# Fitting an antibody to an XRE-family helix-turn-helix domain

The site on this Bacillaceae DNA-binding transcriptional regulator poses a mixed chemical problem. A tryptophan lies among polar side chains and loop backbone, with arginines and acidic residues nearby, so a binder must cover nonpolar surface while satisfying charges of both signs.

Target: MNGTTVKAVRLYLGMTQREFADETGIGVSWLSQIENGRVEPSDRIRMAIAKIFEIDGEFIEVLERSKMLI

Starting antibody Fv: VH: EVQLLESGGGLVQPGGSLRLSCAVSGITLSDDIMNWVRQAPGKGLEWIGIIDTDGITHYATWAKGRFTISRDNSKNTVYLQMNSLRAEDTAVYYCARQYDGSSSGDYSWLWGQGTLVTVSS VL: DIQMTQSPSSVSASVGDRVTITCQSSPSSSLIDVSWYQQKPGKAPKLLIYEDTKLQSGVPSRFSGSGSGTDFTLTISSLQPEDFATYYCGGFDYSTYPLTFGGGTKVEIK

Predicted complex (target, then binder):
Amino acid sequence: MNGTTVKAVRLYLGMTQREFADETGIGVSWLSQIENGRVEPSDRIRMAIAKIFEIDGEFIEVLERSKMLI
Amino acid sequence: EVQLLESGGGLVQPGGSLRLSCAVSGITLSDDIMNWVRQAPGKGLEWIGIIDTDGITHYATWAKGRFTISRDNSKNTVYLQMNSLRAEDTAVYYCARQYDGSSSGDYSWLWGQGTLVTVSS
Amino acid sequence: DIQMTQSPSSVSASVGDRVTITCQSSPSSSLIDVSWYQQKPGKAPKLLIYEDTKLQSGVPSRFSGSGSGTDFTLTISSLQPEDFATYYCGGFDYSTYPLTFGGGTKVEIK
């Protein structure tokens, strides 16, 4: 999971960065650095996201379609 | 090869000010998160603060108000401005790069050699 | 700011001994990653372990880290002459963006 995927998960859930920060416990400033690709999420960050969101085939299909719209 | 070179240390009187420099080579600074850490003689490491890629800073609670971190990407340099210096600020000051291009950014610390600041009358 | 309580403050050991150093984070947070550093006199710290358990490139496999909840350890499985140094844990708190070091553990020859 990279920063682009982290942002995609947040947007798929319909959350602002603050809402996603509150749900995951990740600091908003840190989340911004991850989403912008400046820092890779650690295993602990990946686990915090996995606790609130299961990446499945539906998400991946939506994500792939979203890349085509750009 | 990435290298960090601190400079600007020296002797300063209590109440004085000093600006330290951390010259970065081997990379473009604008892509990195940089930290300042100090170590008093015979003592442990003490985190001062961080400047991120957007220039946003965070400080240890004890450092707020007296220490300011800035960056000048055109000179590939990070600065630590220290004001109202006290004897307890005597330490070796290190800059440290938080990311070295590995897949794990936050834990790939590269340290400079440090610069000594002595605060004494 | 988080606190990292490191123990012991010193350990006296012989070559070949197993050495264990601990850090405890406070306040409790599920999003603290721990790094471990080695420092020899007159030198900058050197990263050994990151993300609790991951060995930095070029660091001997006798160094290992573990973590559970708020308790984190560095283990040197068989102490070598070059391992006499001071060791620090560093706690990075993803919830607030600060870094905090433990007080250090000096490993001395018995």

Nothing here is measured in a laboratory: structures and outcomes alike come from computational prediction. Residues are numbered sequentially along each chain. Each mutant is built on, and compared with, the current lead, initially the starting antibody.

## Mutant 1

Heavy-chain D52S replaces a hydrogen-bond partner of target Q33. Light-chain L31I, D52N and S95H alter, respectively, packing against target G25 and I26, a salt bridge to R44, and a faint contact with G25–G27. The predicted binding call is a large loss. No reliable pose emerges, so the cause cannot be located.

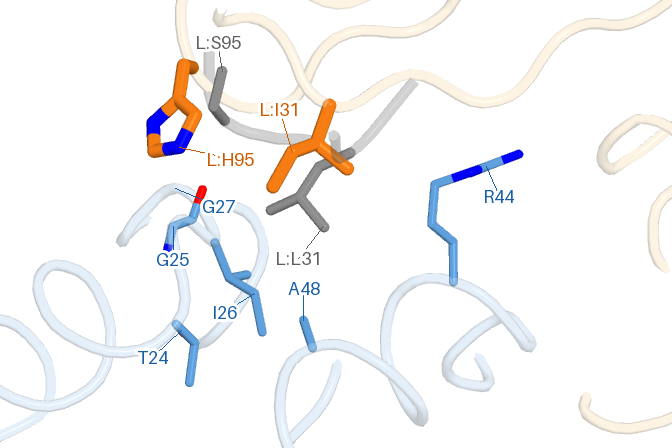
Light-chain L31I and S95H, overlaid on the earlier pose near target G25–G27 and R44, with old side chains gray, new ones orange and target residues blue. The close-ups each come from a single predicted structure, whose polar contacts are dashed; the text follows the consensus of the predictions, so the two can differ.

## Mutant 2

Heavy-chain I33V alters a residue grazing target Q33 and V39, and T53N one that hydrogen-bonds to Q33 and packs against R38. Light-chain S30E and D52Q replace a marginal contact and a salt bridge with target R44. The computed affinity trails far behind that of the current lead. The complex is again too uncertain to interpret.

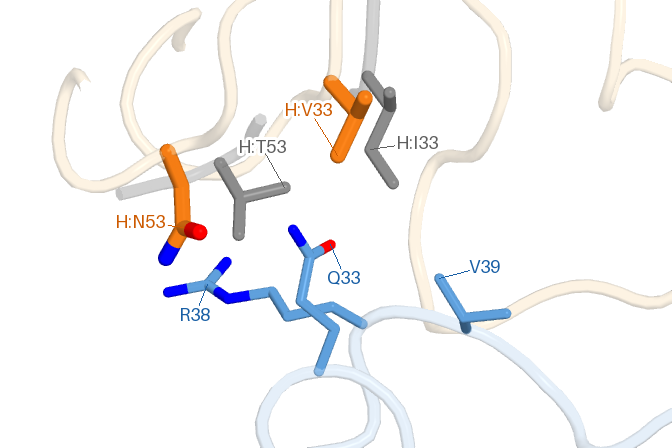
Heavy-chain T53N and I33V with target Q33, R38 and V39.

## Mutant 3

Light-chain S30D puts an acid where serine brushes target R44. This swap likely leaves complex formation about unaffected, and is not kept. The aspartate forms a salt bridge with target K51, but a peripheral ion pair may barely repay the cost of displacing water.

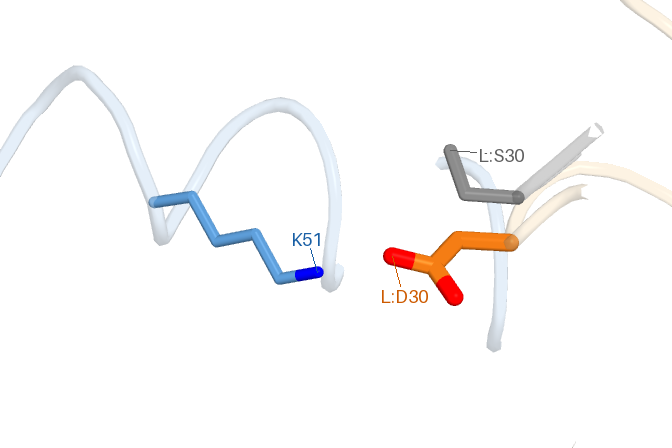
Light-chain S30D with target K51.

## Mutant 4

Heavy-chain D106G removes a CDR-H3 side chain with no steady target contact. The model suggests higher affinity than before, and this mutant becomes the current lead. Glycine makes no steady contact either, and light-chain D33 stops packing against target R44. The benefit is presumably indirect, through loop flexibility or the removed charge.

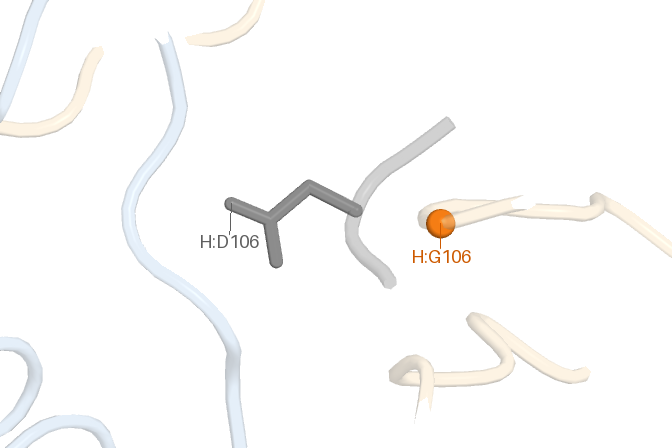
Heavy-chain D106G, with the old binder overlaid on the new pose and no target residue close enough to draw.

## Mutant 5

Heavy-chain T53D and D54N change hydrogen-bond partners of target Q33. Light-chain I32Y alters a residue whose backbone bonds to target R44, and Y97M one that packs against S29 and W30 and bonds to their backbone. The predicted consequence is weakened binding, so the swaps are dropped.

Light-chain M97 retains the packing without the hydrogen bonds, while heavy-chain D53 loses target R38 and N54 loses Q33. Any of these losses could contribute.

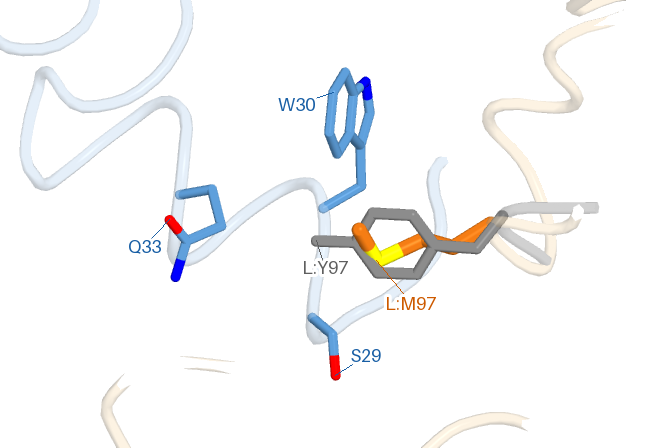
Light-chain Y97M with target S29, W30 and Q33.

## Mutant 6

Heavy-chain D52S, T53W and D54W replace the CDR-H2 residues bonding to target Q33, while H58S changes one skirting S29. They yield a binder expected to grip the target far less firmly. No credible pose results, although adjacent tryptophans could plausibly crowd this polar patch.

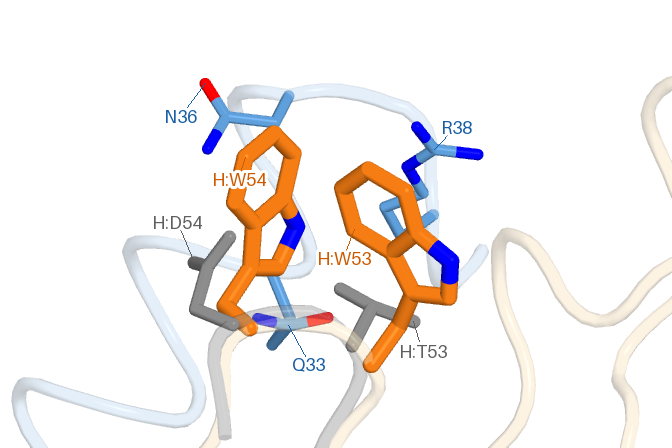
Heavy-chain D54W and T53W, overlaid on the earlier pose near target Q33, N36 and R38.

## Mutant 7

Light-chain Y97E replaces the tyrosine that packs and bonds against target S29 and W30. The computed binding call is a loss, and the current lead stands. Glutamate finds no steady contact, apparently giving up the ring's interactions for nothing in this setting.

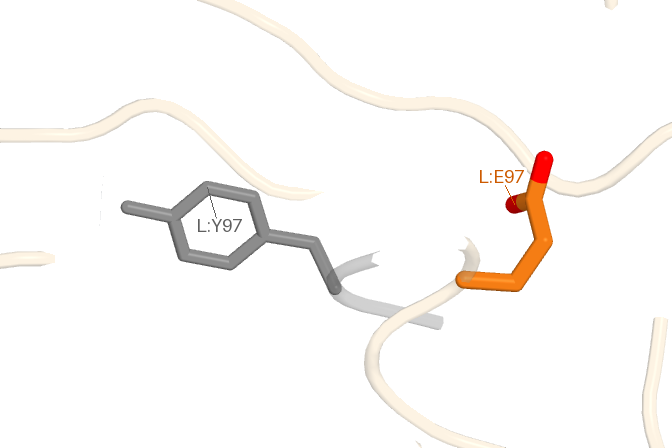
Light-chain Y97E, with the old binder overlaid on the new pose and no target residue within drawing range.

## Mutant 8

Heavy-chain D100R reverses a charge that has no steady target contact, and light-chain I32F enlarges the residue whose backbone bonds to target R44. The predicted affinity trails that of the current lead.

Heavy-chain R100 only grazes target R38–E40, and light-chain F32 keeps its backbone bond. New hydrogen bonds appear elsewhere, but heavy-chain D52 loses its bond to target Q33 and light-chain D33 its bond to S42, suggesting an unfavorable shift in fit.

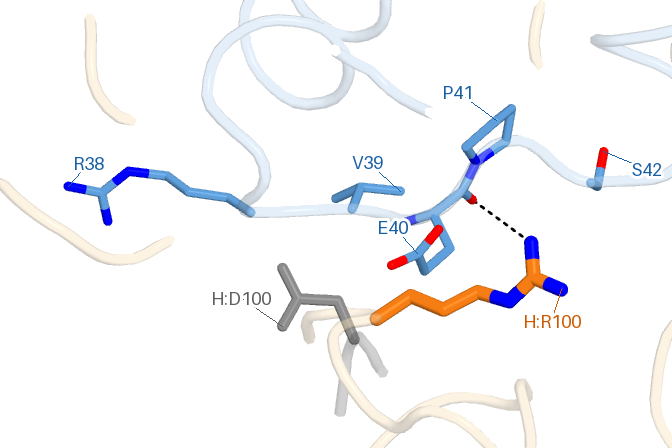
Heavy-chain D100R with target R38, V39 and E40.

## Mutant 9

Heavy-chain D52L replaces a partner of target Q33, and light-chain D52T the aspartate paired with R44. Heavy-chain D32L and light-chain L99G alter residues without steady contacts. The combination likely favors complex formation and becomes the current lead.

Heavy-chain L52 packs across target S29, W30 and Q33, while light-chain T52 holds R44 by a hydrogen bond. Covering tryptophan with a nonpolar side chain plausibly helps, though no swap is tested alone.

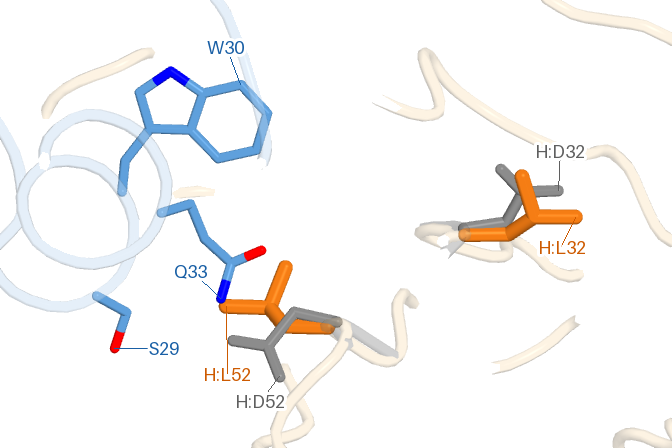
Heavy-chain D52L and D32L with target S29, W30 and Q33.

## Mutant 10

Heavy-chain L52D and light-chain T52D restore the aspartates facing target Q33 and R44. Heavy-chain I56V shortens a residue brushing S29, and light-chain Y97E replaces the ring against S29 and W30. The model suggests much lower affinity than before, with no dependable pose. Surrounding target W30 with acids in place of nonpolar cover may be too costly.

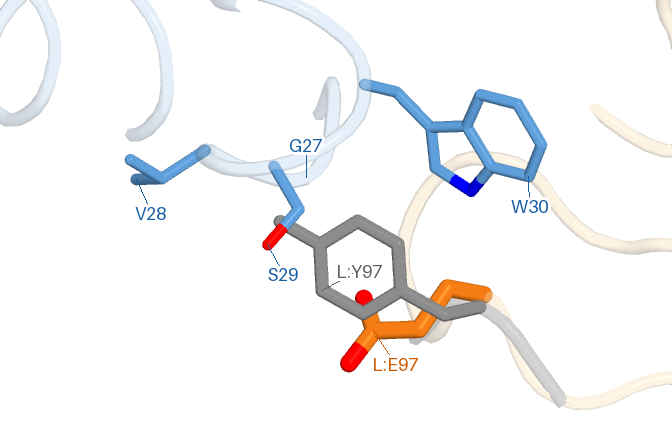
Light-chain Y97E with target G27–W30.

## Mutant 11

Light-chain Y97E again replaces the ring against target S29 and W30, now with P98I, at a neighboring position lacking steady contacts. The predicted consequence is strengthened binding, and both swaps enter the current lead.

Light-chain E97 now packs against target G27, S29 and W30 and bonds to the backbone of the latter two, where a carboxylate suits amide NH groups. Removing proline may let CDR-L3 position it, but the swaps from mutant 9 also distinguish this case from mutant 7.

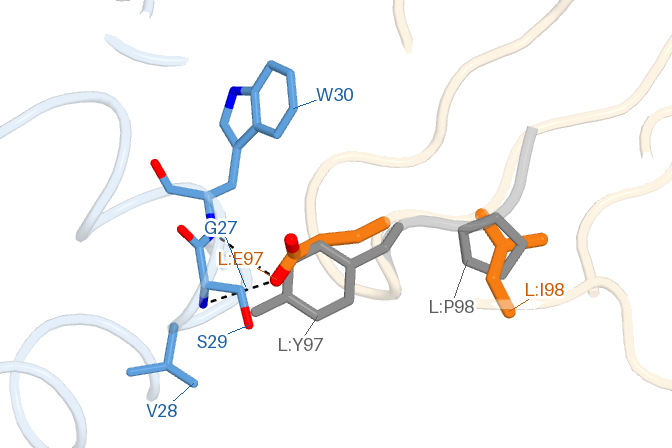
Light-chain Y97E and P98I with target G27–W30.

## Mutant 12

Heavy-chain D100R and light-chain T53S alter residues without steady contacts. Light-chain I32F changes the backbone partner of target R44, and T52D a residue now only brushing that arginine. They yield a binder expected to grip more firmly, which becomes the current lead.

Light-chain D52 regains its salt bridge to target R44, and heavy-chain H58 gains a hydrogen bond to S29. Heavy-chain R100 and light-chain F32 behave as in mutant 8, so the restored ion pair or the changed background may explain the difference.

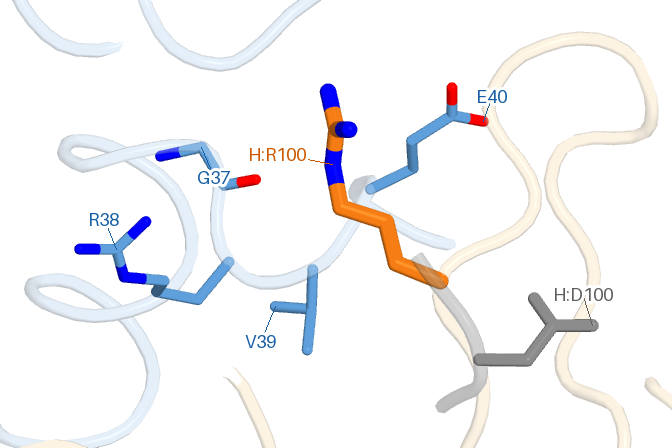
Heavy-chain D100R near target G37–E40, with the old binder overlaid on the new pose.

## Mutant 13

Heavy-chain L52I reshapes the cover over target S29, W30 and Q33, D54S alters a faint Q33 contact, and S102F changes a backbone partner of E40. Light-chain S95T adds a methyl group beside target G25–G27. The predicted binding call is a loss, and the current lead stands.

Heavy-chain I52 keeps its packing, but F102 loses the E40 bond. Light-chain T95 bonds to target G25, while E97 loses its G27 packing and S29 backbone bond, perhaps a poor exchange.

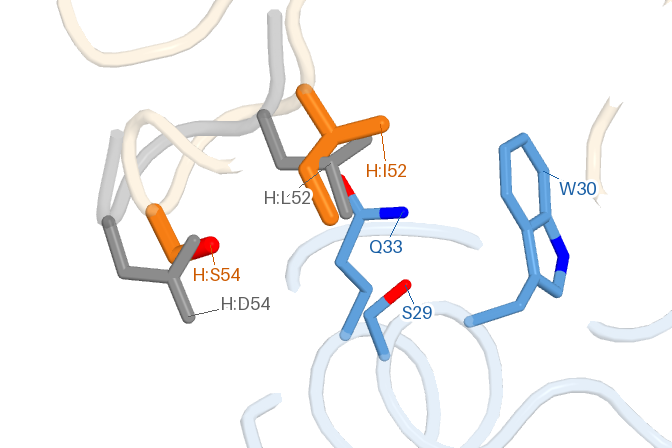
Heavy-chain L52I and D54S with target S29, W30 and Q33.

## Mutant 14

Heavy-chain S104T enlarges a residue at the fringe of target E40. The computed affinity roughly equals that of the current lead, and the swap is not kept. Threonine makes no steady contact, suggesting that the original touch matters little.

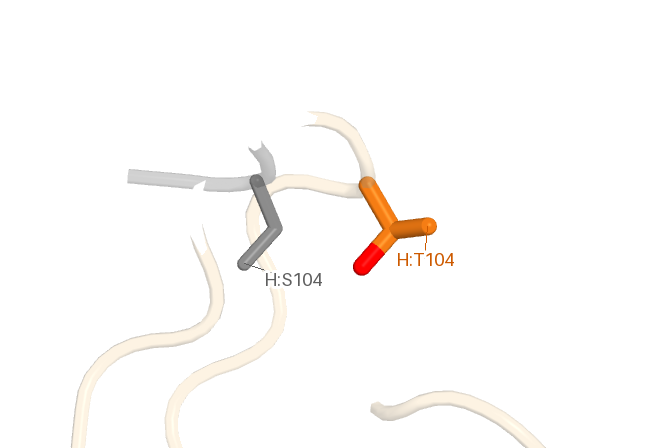
Heavy-chain S104T, with no target residue near enough to draw.

## Mutant 15

Light-chain S95L replaces the serine skimming target G25–G27. It likely disfavors complex formation and is dropped. Leucine gains no real packing, and light-chain E97 loses contact with target G27, as in mutant 13. Extra bulk here may disturb the seating of CDR-L3.

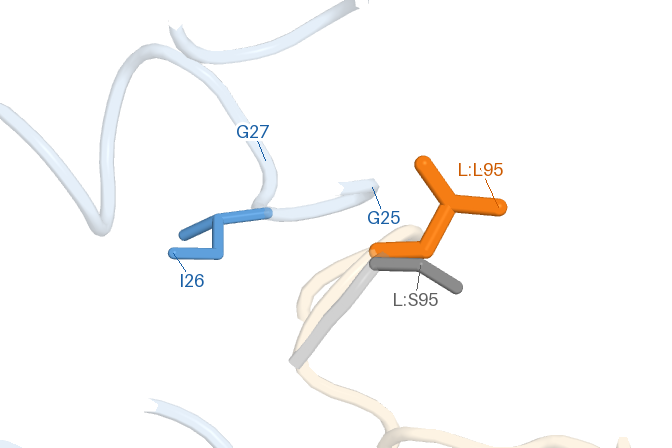
Light-chain S95L with target G25, I26 and G27.

## Mutant 16

Heavy-chain D31P and I50L alter slight contacts with target R38 and W30, respectively. Heavy-chain I33L changes packing against W30 and Q33, and T53R the residue bridging Q33 and R38. The model suggests much lower affinity than before.

Heavy-chain L33 shifts to target V39, and R53 gives up Q33 while placing positive charge beside R38. Heavy-chain H58 and light-chain E97 each lose a bond to S29. Repulsion and lost W30 cover probably both contribute.

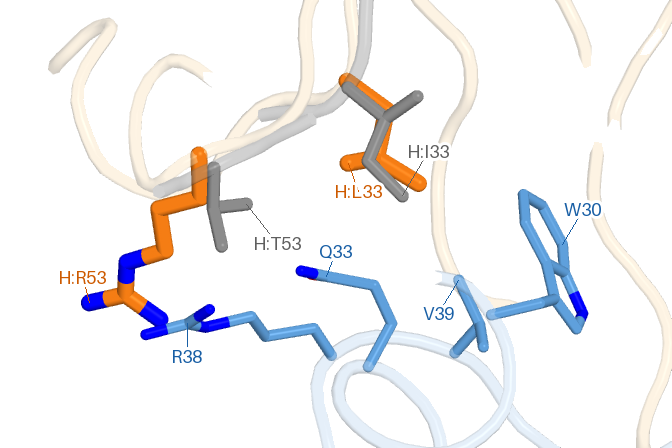
Heavy-chain T53R and I33L with target W30, Q33, R38 and V39.

## What the predictions favor

Mutant 12 is the best design overall, with a confidently modelled interface and far stronger predicted binding than the starting antibody.

Final sequence: VH: EVQLLESGGGLVQPGGSLRLSCAVSGITLSDLIMNWVRQAPGKGLEWIGIILTDGITHYATWAKGRFTISRDNSKNTVYLQMNSLRAEDTAVYYCARQYRGSSSGGYSWLWGQGTLVTVSS VL: DIQMTQSPSSVSASVGDRVTITCQSSPSSSLFDVSWYQQKPGKAPKLLIYEDSKLQSGVPSRFSGSGSGTDFTLTISSLQPEDFATYYCGGFDYSTEIGTFGGGTKVEIK

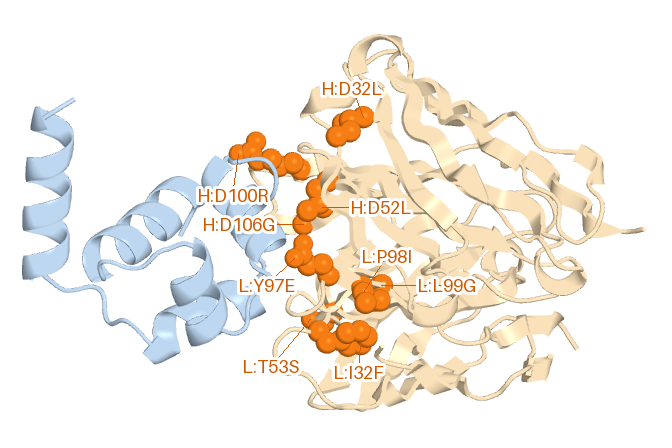
The final complex, with the target pale blue, the binder pale orange and side chains that differ from the start as orange spheres.

The predictions favor nonpolar and aromatic cover for target W30, supplied by heavy-chain I33 and L52 and light-chain F92 and Y94. Beside it, target S29 takes hydrogen bonds from heavy-chain H58 and light-chain E97, although that glutamate succeeds only alongside light-chain I98 and the swaps retained from mutant 9.

Target R44 suits acids at light-chain 33 and 52, while target D43 pairs with light-chain K54. Target Q33 and R38 suit a small polar residue such as heavy-chain T53, and target E40 is held by CDR-H3 backbone, in a loop that fares better with glycine at 106.

The predictions argue against bulk at light-chain 95 and, less certainly because they are never tested alone, against large or positive side chains at heavy-chain 53 and the loss of nonpolar cover around target W30.